# Side-chain substitutions in a nanobody against a plant lipid-transfer protein

The target is a non-specific lipid-transfer protein from the plant order Malpighiales.

Target sequence: MGKRVMMGFWAFGLIVLLMSSAKTVHGITCGGALIALQPCLSFLVGIDPSPDASCCQAVASINQQANTKEIRQQLCQCFKQSGSSFGVQPEKAKQIPDLCHVQVPVPIDPNVDCST

The binder is a 122-residue nanobody with this starting sequence: EVQLVESGGGLVQPGGSLTLSCAASGFTVGSVIMAWYRQAPGKKRELVAGISTKGNTGYADSVKGRFTISRDNAKNSVYLQMNSLRAEDTAVYYCAAEVWVRTPGGPRLGYWGQGTLVTVSS

The two are predicted to dock like this:
């Protein structure tokens, strides 16, 4: 792209970024969280022996987005329902916090009680 | 429209070999985790082999050293080479694309083929 196009592109990009920042996104949906955790799926089902960097970054990002008790409870129910349906191994899910060096306030465990 | 079509199943003697094929349409096999599952009569469906988007492979302990999963991006297909077959390998084998998808009932894991029967018998 030429410099004229690049300057216009930069200006439009800044406007879009500022407009996006004006809308505060206070959470994440069940579908969005599951899609973001795609990089973890191969570890969780037993294909890969360890989570990779993309998985661990996704876990950290979801933990940051789970910033209210209501969102954390909704994500907990989401993971519990989805994990029980997909061959996710509970023992693999329990290893994620330690292997990724992340404190995880939202349990990824199909047997957990999400009311707390 | 997403479709997964398995082929290559059949009757084989113990110690024999088969190659299962899974032809995909509606998505690129290299963009998702591809896996083979199997279900024997009266048993739960189990993961047999998988291949990640980066090409890493994983196997159930019961098939390690005997089965090999592979992916051919040019043919948009995945394969399961099954060697040294045993009677316990008798099952319907399913190709799966392991990706979260939206459905009217909420997100679910993946797309599945209709399956191909492998019978190992003398």
């Amino acid at each position: 792209m030429g410099k004229r196009v690049m300057m216009g592109f930069w200006a439009f990009g800044l406007i879009v970024l500022l407009m996006s920042s004006a809308k505060t996104v206070h959470g994440i949906t069940c579908g969005g969280a599951l899609i973001a955790l795609q990089p973890c799926l191969s570890f969780l089902v037993g294909i890969d022996p360890s989570p990779d960097a993309s998985c661990c970054q996704a876990v950290a990002s979801i933990n940051q987005q789970a910033n209210t008790k209501e969102i954390r409870q909704q994500l907990c129910q989401c993971f519990k329902q989805s994990g029980s349906s997909f061959g996710v191994q509970p023992e693999k899910a329990k290893q994620i916090p330690d292997l990724c060096h992340v404190q995880v306030p939202v349990p990824i465990d199909p047997n957990v009680d999400c009311s707390t | 429209e997403v479709q997964l079509v398995e082929s290559g199943g059949g009757l084989v003697q113990p110690g024999g070999s088969l190659t299962l094929s899974c032809a995909a349409s509606g998505f690129t096999v290299g963009s998702v985790i591809m896996a083979w599952y199997r279900q024997a009569p009266g048993k739960k469906r189990e993961l047999v082999a998988g291949i990640s988007t980066k090409g890493n492979t994983g196997y159930a302990d019961s098939v390690k050293g005997r089965f090999t999963i592979s992916r051919d991006n040019a043919k948009n297909s995945v394969y399961l080479q099954m060697n040294s077959l045993r009677a316990e390998d008798t099952a319907v084998y399913y190709c799966a694309a392991e990706v979260w998808v939206r459905t009217p009932g909420g997100p679910r894991l993946g797309y599945w083929g209709q399956g191909t029967l492998v019978t190992v018998s003398s």

The target's site combines a largely hydrophobic helical surface, including Leu34, Leu41, Val45 and Phe86, with a loop bearing Ile47 and the acidic Asp48 and Asp52. Gln38 and several serines add polar groups to the helices.

Both chains are numbered sequentially, without an antibody numbering scheme. All structures and binding effects here are computed rather than measured. Each trial modifies the parent sequence, meaning the best design so far.

## Trial 1: Ser52→Tyr

Were the binder to carry Ser52→Tyr, how would it fare?

Result: It is predicted to bind worse than the parent sequence.

Ser52, in CDR2, grazes the target's Ser42 and Asp48. A tyrosine ring may be too bulky here, though the variant has no reliable pose to confirm this.

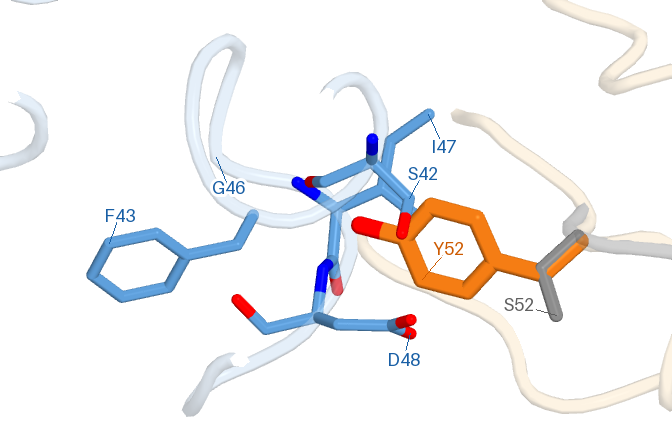
Ser52→Tyr laid onto the parent's pose, with the old side chain gray, the new one orange and target residues, including Ser42 and Asp48, blue. In every panel, a dashed line is a polar contact in that particular model; the text follows the consensus of the predictions, so the two can differ.

## Trial 2: Asn56→Arg/Gly58→Pro

After Asn56→Arg/Gly58→Pro, does binding go down?

Result: No, predicted binding stays about level, and the parent sequence is kept.

Both CDR2 positions start with only faint contacts. Arg56 forms a salt bridge with target Asp48, and Pro58 rests against target Ile47. CDR3 loses contacts with target Ile35 and Phe86, which may cancel those gains.

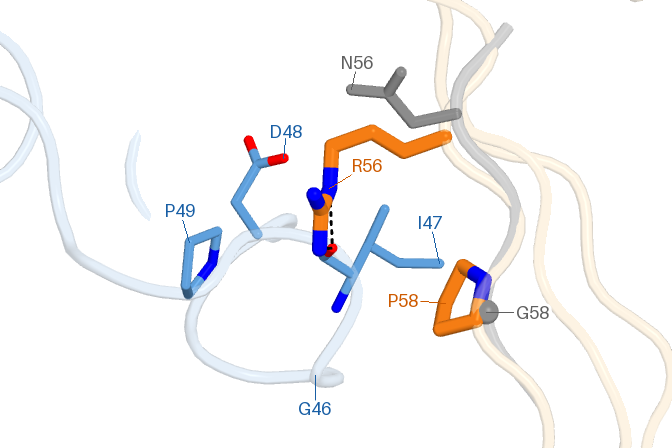
Asn56→Arg/Gly58→Pro near target Ile47 and Asp48, with the parent laid onto the new pose.

## Trial 3: Asn56→Glu/Trp100→Phe

Does Asn56→Glu/Trp100→Phe compromise binding?

Result: Yes, it compromises modelled binding.

Trp100, in CDR3, lies against the target's helices and hydrogen-bonds to the backbone of their Leu34. Phenylalanine cannot make that bond, while Glu56 would put a negative charge near target Asp48. Either could hurt, and no dependable pose emerges.

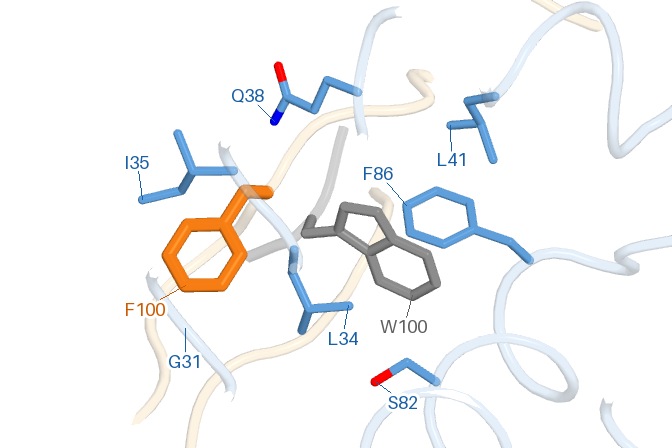
Trp100→Phe among target Leu34, Gln38, Leu41 and Phe86.

## Trial 4: Gly50→Met/Trp100→Tyr

If Gly50→Met/Trp100→Tyr were made, would binding suffer?

Result: Yes, binding is expected to suffer.

Gly50, in CDR2, just reaches target Ile47, so methionine may crowd that spot. Tyrosine also brings a hydroxyl to the mostly hydrophobic surface that Trp100 covers. The variant's placement is uncertain, and the two effects cannot be separated.

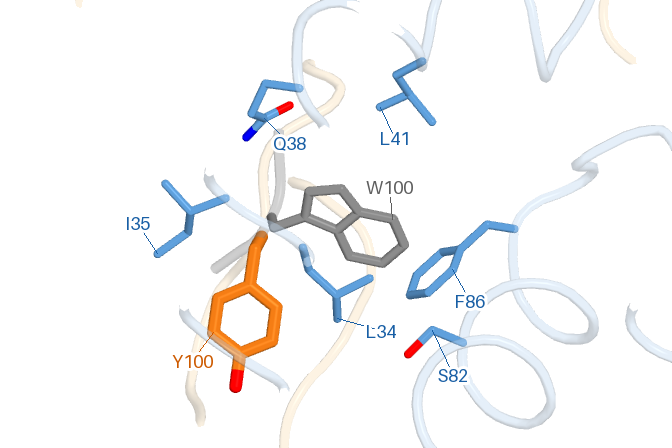
Trp100→Tyr laid onto the parent's pose, near target Leu34, Gln38 and Phe86.

## Trial 5: Ile33→Glu/Lys54→Gly

What is the binding outcome of Ile33→Glu/Lys54→Gly?

Result: Impaired binding is predicted.

Ile33, in CDR1, sits against target Leu41 and Ser42, where burying a charge is probably costly. Glycine at 54 removes a positive CDR2 side chain near target Asp52. The new contacts cannot be modelled reliably.

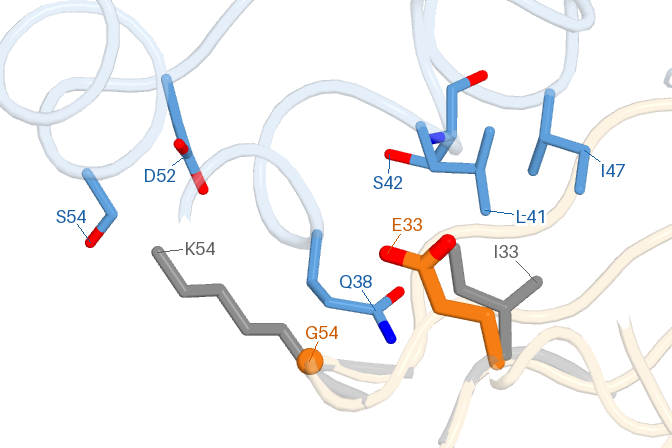
Ile33→Glu/Lys54→Gly laid onto the parent's pose, near target Leu41, Ser42 and Asp52.

## Trial 6: Glu98→Leu

Does Glu98→Leu make a better or a worse binder?

Result: A far better binder is predicted, and it becomes the parent sequence.

Glu98, in CDR3, skims target Gln38, Leu41 and Val45. Leu98 makes a backbone hydrogen bond to Gln38. Elsewhere, the binder's Lys54 gains a salt bridge with target Asp48, while Trp100 loses contact with target Ser82. Removing a charge beside hydrophobic residues plausibly lets the interface settle.

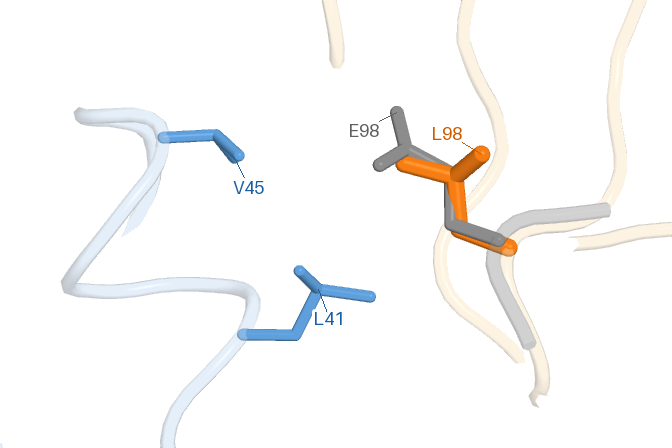
Glu98→Leu beside target Leu41 and Val45.

## Trial 7: Trp100→Ile

How would a binder carrying Trp100→Ile fare?

Result: It is predicted to be on par with the parent sequence, which keeps Trp100.

Isoleucine loses the hydrogen bond to target Leu34 but still touches Leu34, Ile35, Gln38 and Phe86, and keeps a backbone bond to Gln38. Hydrophobic coverage seems to matter more here than the indole ring itself.

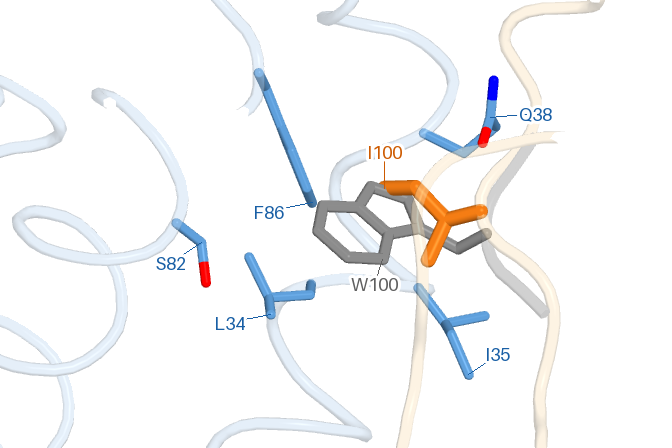
Trp100→Ile among target Leu34, Ile35, Gln38 and Phe86.

## Trial 8: Val99→Asn

Does binding drop after Val99→Asn?

Result: No, computed binding stays roughly level, and the substitution is not carried forward.

Val99, in CDR3, leans on target Gln38. Asparagine loosens that contact, while the binder's Trp100 regains target Ser82. The valine's packing appears to contribute little.

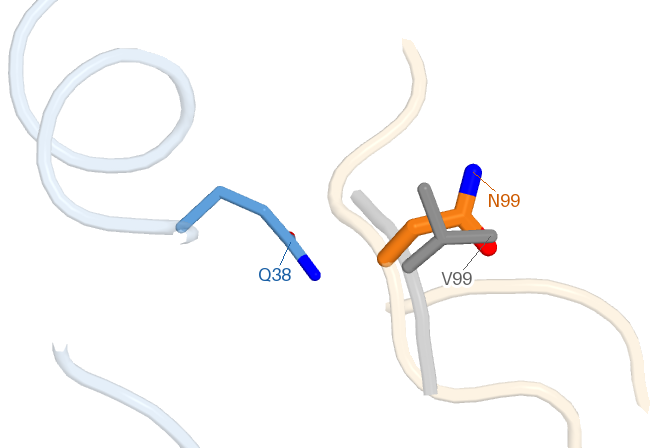
Val99→Asn beside target Gln38.

## Trial 9: Gly50→Ile/Leu98→Ile/Leu109→Arg

Is binding compromised by Gly50→Ile/Leu98→Ile/Leu109→Arg?

Result: Yes, the predicted loss is large.

Arginine puts a charge where CDR3's Leu109 meets target Phe86. Ile50 adds bulk near target Ile47, and Ile98 branches beside the backbone that bonds to target Gln38. With three changes and no trustworthy pose, the cause remains open.

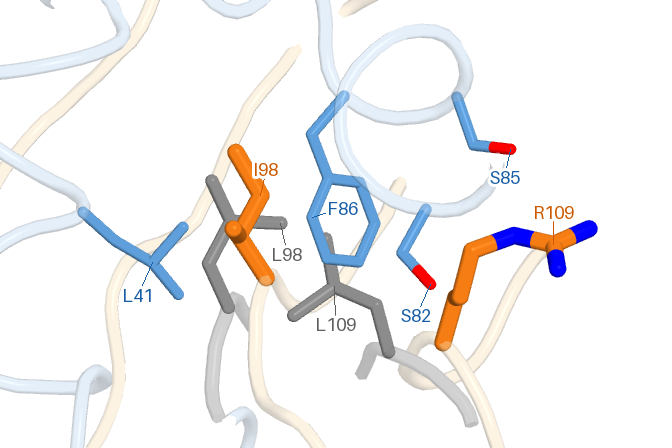
Leu98→Ile/Leu109→Arg near target Leu41, Ser82, Ser85 and Phe86.

## Trial 10: Ile33→Val/Gly50→Glu/Gly58→Asp

Would binding suffer with Ile33→Val/Gly50→Glu/Gly58→Asp?

Result: Yes, it is expected to suffer badly.

Valine trims the side chain touching target Leu41 and Ser42. Both glycines lie near target Ile47, so acids there could crowd the loop and repel its Asp48. This is inference, since the variant cannot be placed with confidence.

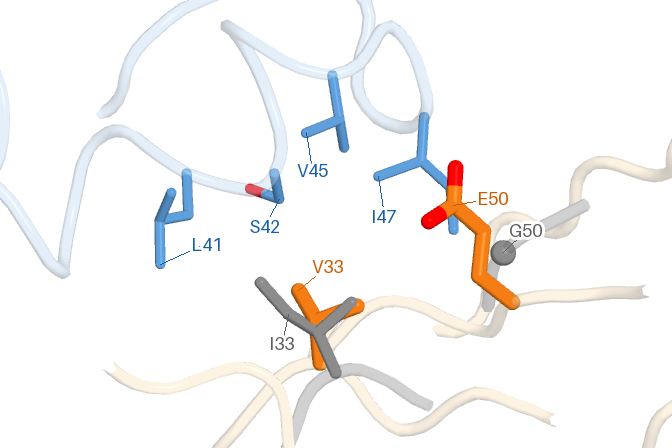
Ile33→Val/Gly50→Glu near target Leu41, Ser42, Val45 and Ile47.

## Trial 11: Ile33→Leu/Ser52→Ile

How does binding respond to Ile33→Leu/Ser52→Ile?

Result: Modelled binding is impaired.

Leu33 keeps the contacts with target Leu41 and Ser42 and adds Ile47. In the current parent sequence, Ser52 hydrogen-bonds to target Asp48, which isoleucine's side chain cannot do. The binder's Lys54 and Asn56 lose their bonds to Asp48 too, suggesting that the cost lies in this polar network.

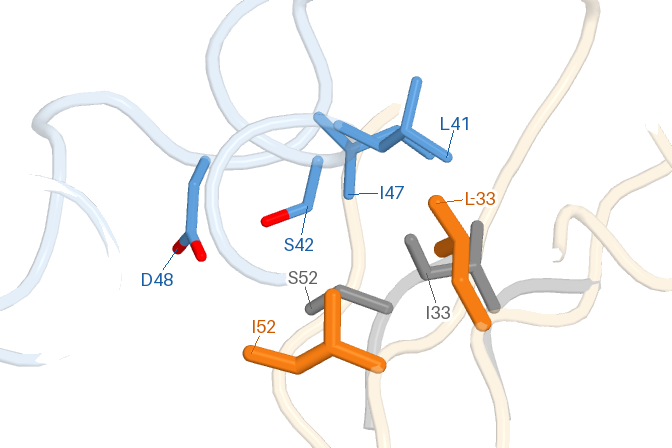
Ile33→Leu/Ser52→Ile near target Leu41, Ser42, Ile47 and Asp48.

## Trial 12: Ile33→Tyr

Is the binder better or worse with Ile33→Tyr?

Result: It is predicted to be far worse.

Tyrosine trades target Leu41 and Ser42 for Val45 and Ile47, and the binder moves. Its Ser52 and Lys54 lose their bonds to target Asp48, and Trp100 loses packing against target Gln38, although Leu98 gains target Phe86. The ring is probably too large for isoleucine's place.

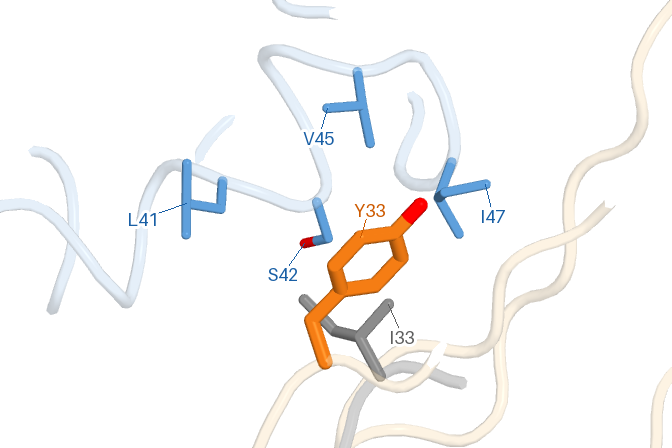
Ile33→Tyr among target Leu41, Ser42, Val45 and Ile47.

## Trial 13: Gly58→Phe/Leu98→Val

Were the binder to carry Gly58→Phe/Leu98→Val, how would it compare?

Result: It is expected to bind worse than the parent sequence.

Phe58 presses against target Ile47, and Val98 against target Val45. However, position 98 loses its backbone bond to target Gln38, and Ser52 and Lys54 lose their bonds to target Asp48. The added hydrophobic contact apparently fails to compensate.

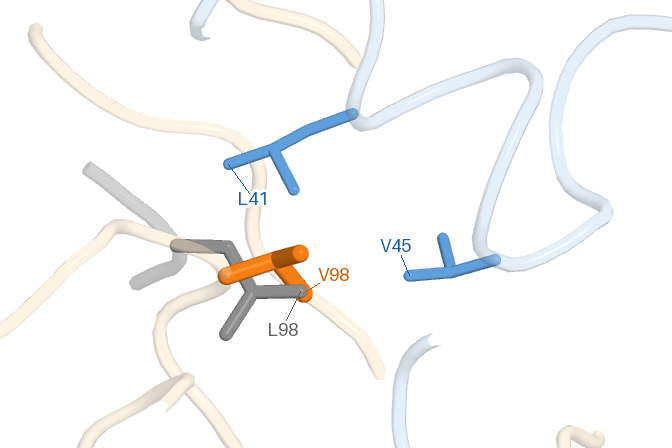
Leu98→Val beside target Leu41 and Val45.

## Trial 14: Ile33→Leu/Ser52→Met/Leu98→His

After Ile33→Leu/Ser52→Met/Leu98→His, does binding go down?

Result: Yes, predicted binding falls steeply.

Leu33 still meets target Leu41 and Ser42. Met52 lies against target Asp48 without serine's hydrogen bond, and the bonds from Lys54 and Asn56 disappear too. His98 makes only glancing contacts and loses the backbone bond to target Gln38. Losses in both CDR2 and CDR3 may add up.

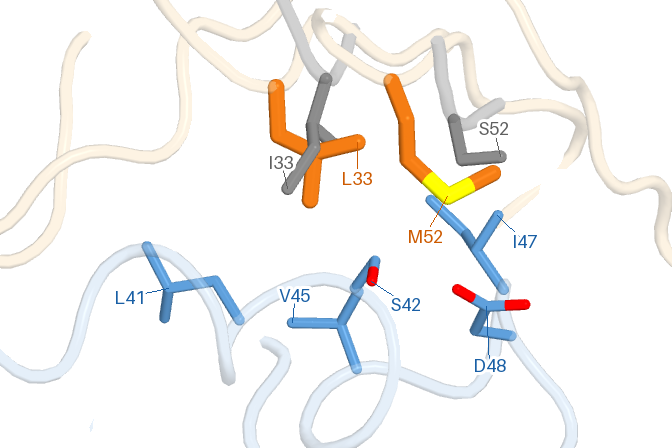
Ile33→Leu/Ser52→Met near target Leu41, Ser42, Ile47 and Asp48.

## Trial 15: Val99→Glu/Arg102→Phe

Does Val99→Glu/Arg102→Phe compromise binding?

Result: No, it is a predicted improvement and becomes the parent sequence.

In CDR3, Arg102 touches only target Ile35, whereas Phe102 covers Gly31, Leu34 and Ile35. Glu99 holds target Gln38 more loosely than valine does. The binder shifts, bringing its framework Arg45 onto target Phe86 and breaking the bonds from Ser52 and Lys54 to target Asp48. Broader packing may outweigh those losses, but neither substitution is tested alone.

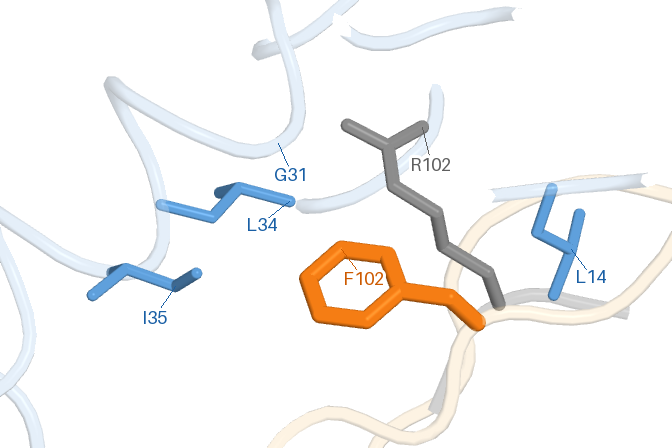
Arg102→Phe near target Gly31, Leu34 and Ile35, with the parent laid onto the new pose.

## Trial 16: Phe102→Arg/Pro107→Lys/Leu109→Asp

If Phe102→Arg/Pro107→Lys/Leu109→Asp were made, would binding suffer?

Result: No, computed binding improves, and all three CDR3 substitutions are carried forward.

Leu109 rests on target Leu41 and Gly87, whereas Asp109 hydrogen-bonds to target Ser82 and Ser85 and lies against Phe86. Serine hydroxyls are good partners for a carboxylate. The other positions lose contact: Arg102 retains only target Gly31, and Lys107 gives up proline's contacts with target Leu34 and Ser85.

The binder moves again, so that its Tyr37 bonds to the backbone of target Phe86 and its Ser52 regains target Asp48. These polar bonds plausibly drive the gain.

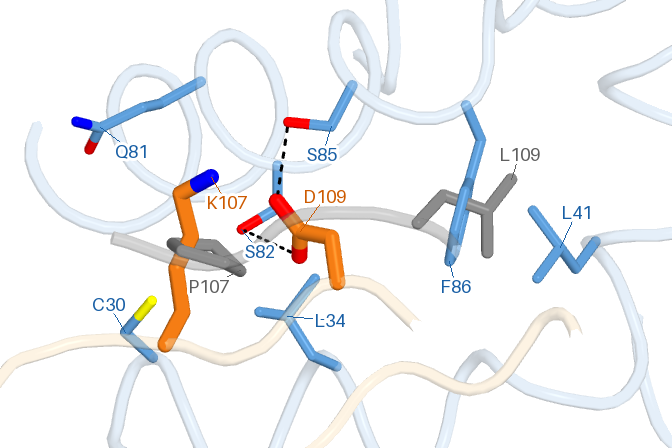
Pro107→Lys/Leu109→Asp near target Leu34, Ser82, Ser85 and Phe86.

## Trial 17: Glu99→Val/Asp109→Leu

What does Glu99→Val/Asp109→Leu do to binding?

Result: Predicted binding is greatly impaired.

Leu109 touches target Leu41 and Phe86 but forfeits both serine hydrogen bonds, and the binder's Trp100 loses its backbone bond to target Gln38. Position 99 hardly meets the target in either form, so losing Asp109 is the likelier cause, though it is not isolated.

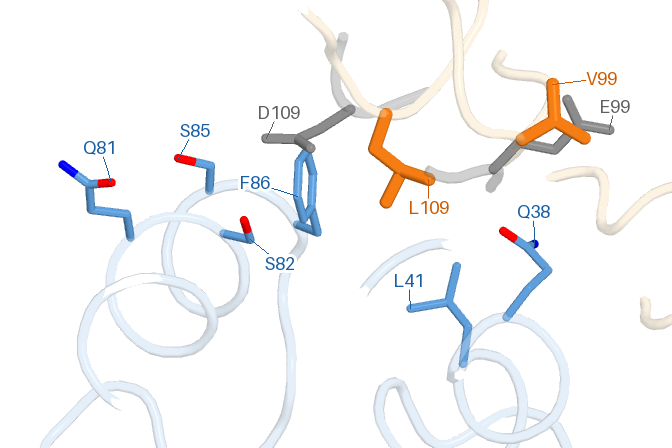
Glu99→Val/Asp109→Leu near target Gln38, Ser82, Ser85 and Phe86.

## The final design

The best design comes from trial 16 and is predicted to bind far better than the start, with a confidently modelled interface. Its net changes are Glu98→Leu/Val99→Glu/Pro107→Lys/Leu109→Asp.

Final sequence: EVQLVESGGGLVQPGGSLTLSCAASGFTVGSVIMAWYRQAPGKKRELVAGISTKGNTGYADSVKGRFTISRDNAKNSVYLQMNSLRAEDTAVYYCAALEWVRTPGGKRDGYWGQGTLVTVSS

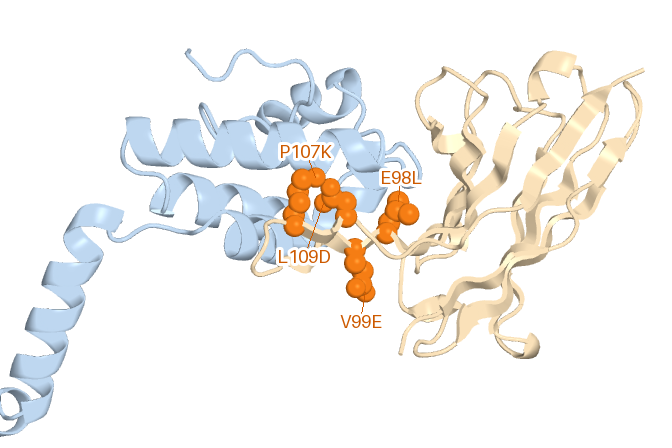
The final complex, with the target pale blue, the binder pale orange and side chains that differ from the start as orange spheres.

## What this target wants from a binder

Against the target's helices, the predictions favor hydrophobic side chains of the right shape. The binder's Ile33 covers target Leu41 and Ser42. Leu98, the only substitution to help on its own, joins Trp100 in touching target Phe86 and making backbone bonds to target Gln38. Isoleucine serves about as well at 100 in the background tested. The framework adds support, with Tyr37 and Trp112 on target Phe86 and Leu47 on target Val45.

Around this patch, the predictions favor polar partners: the binder's Ser52, Lys54 and Asn56 for target Asp48, and its Asp109 for target Ser82 and Ser85. Binder positions 99 and 102 appear more permissive.

The predictions disfavor tyrosine at binder position 33, glutamate at 98 and bulky residues at 52. Variants that replace Gly50 or add acids to CDR2 also fare worse, although those substitutions always come with others, so the case for avoiding them is less certain.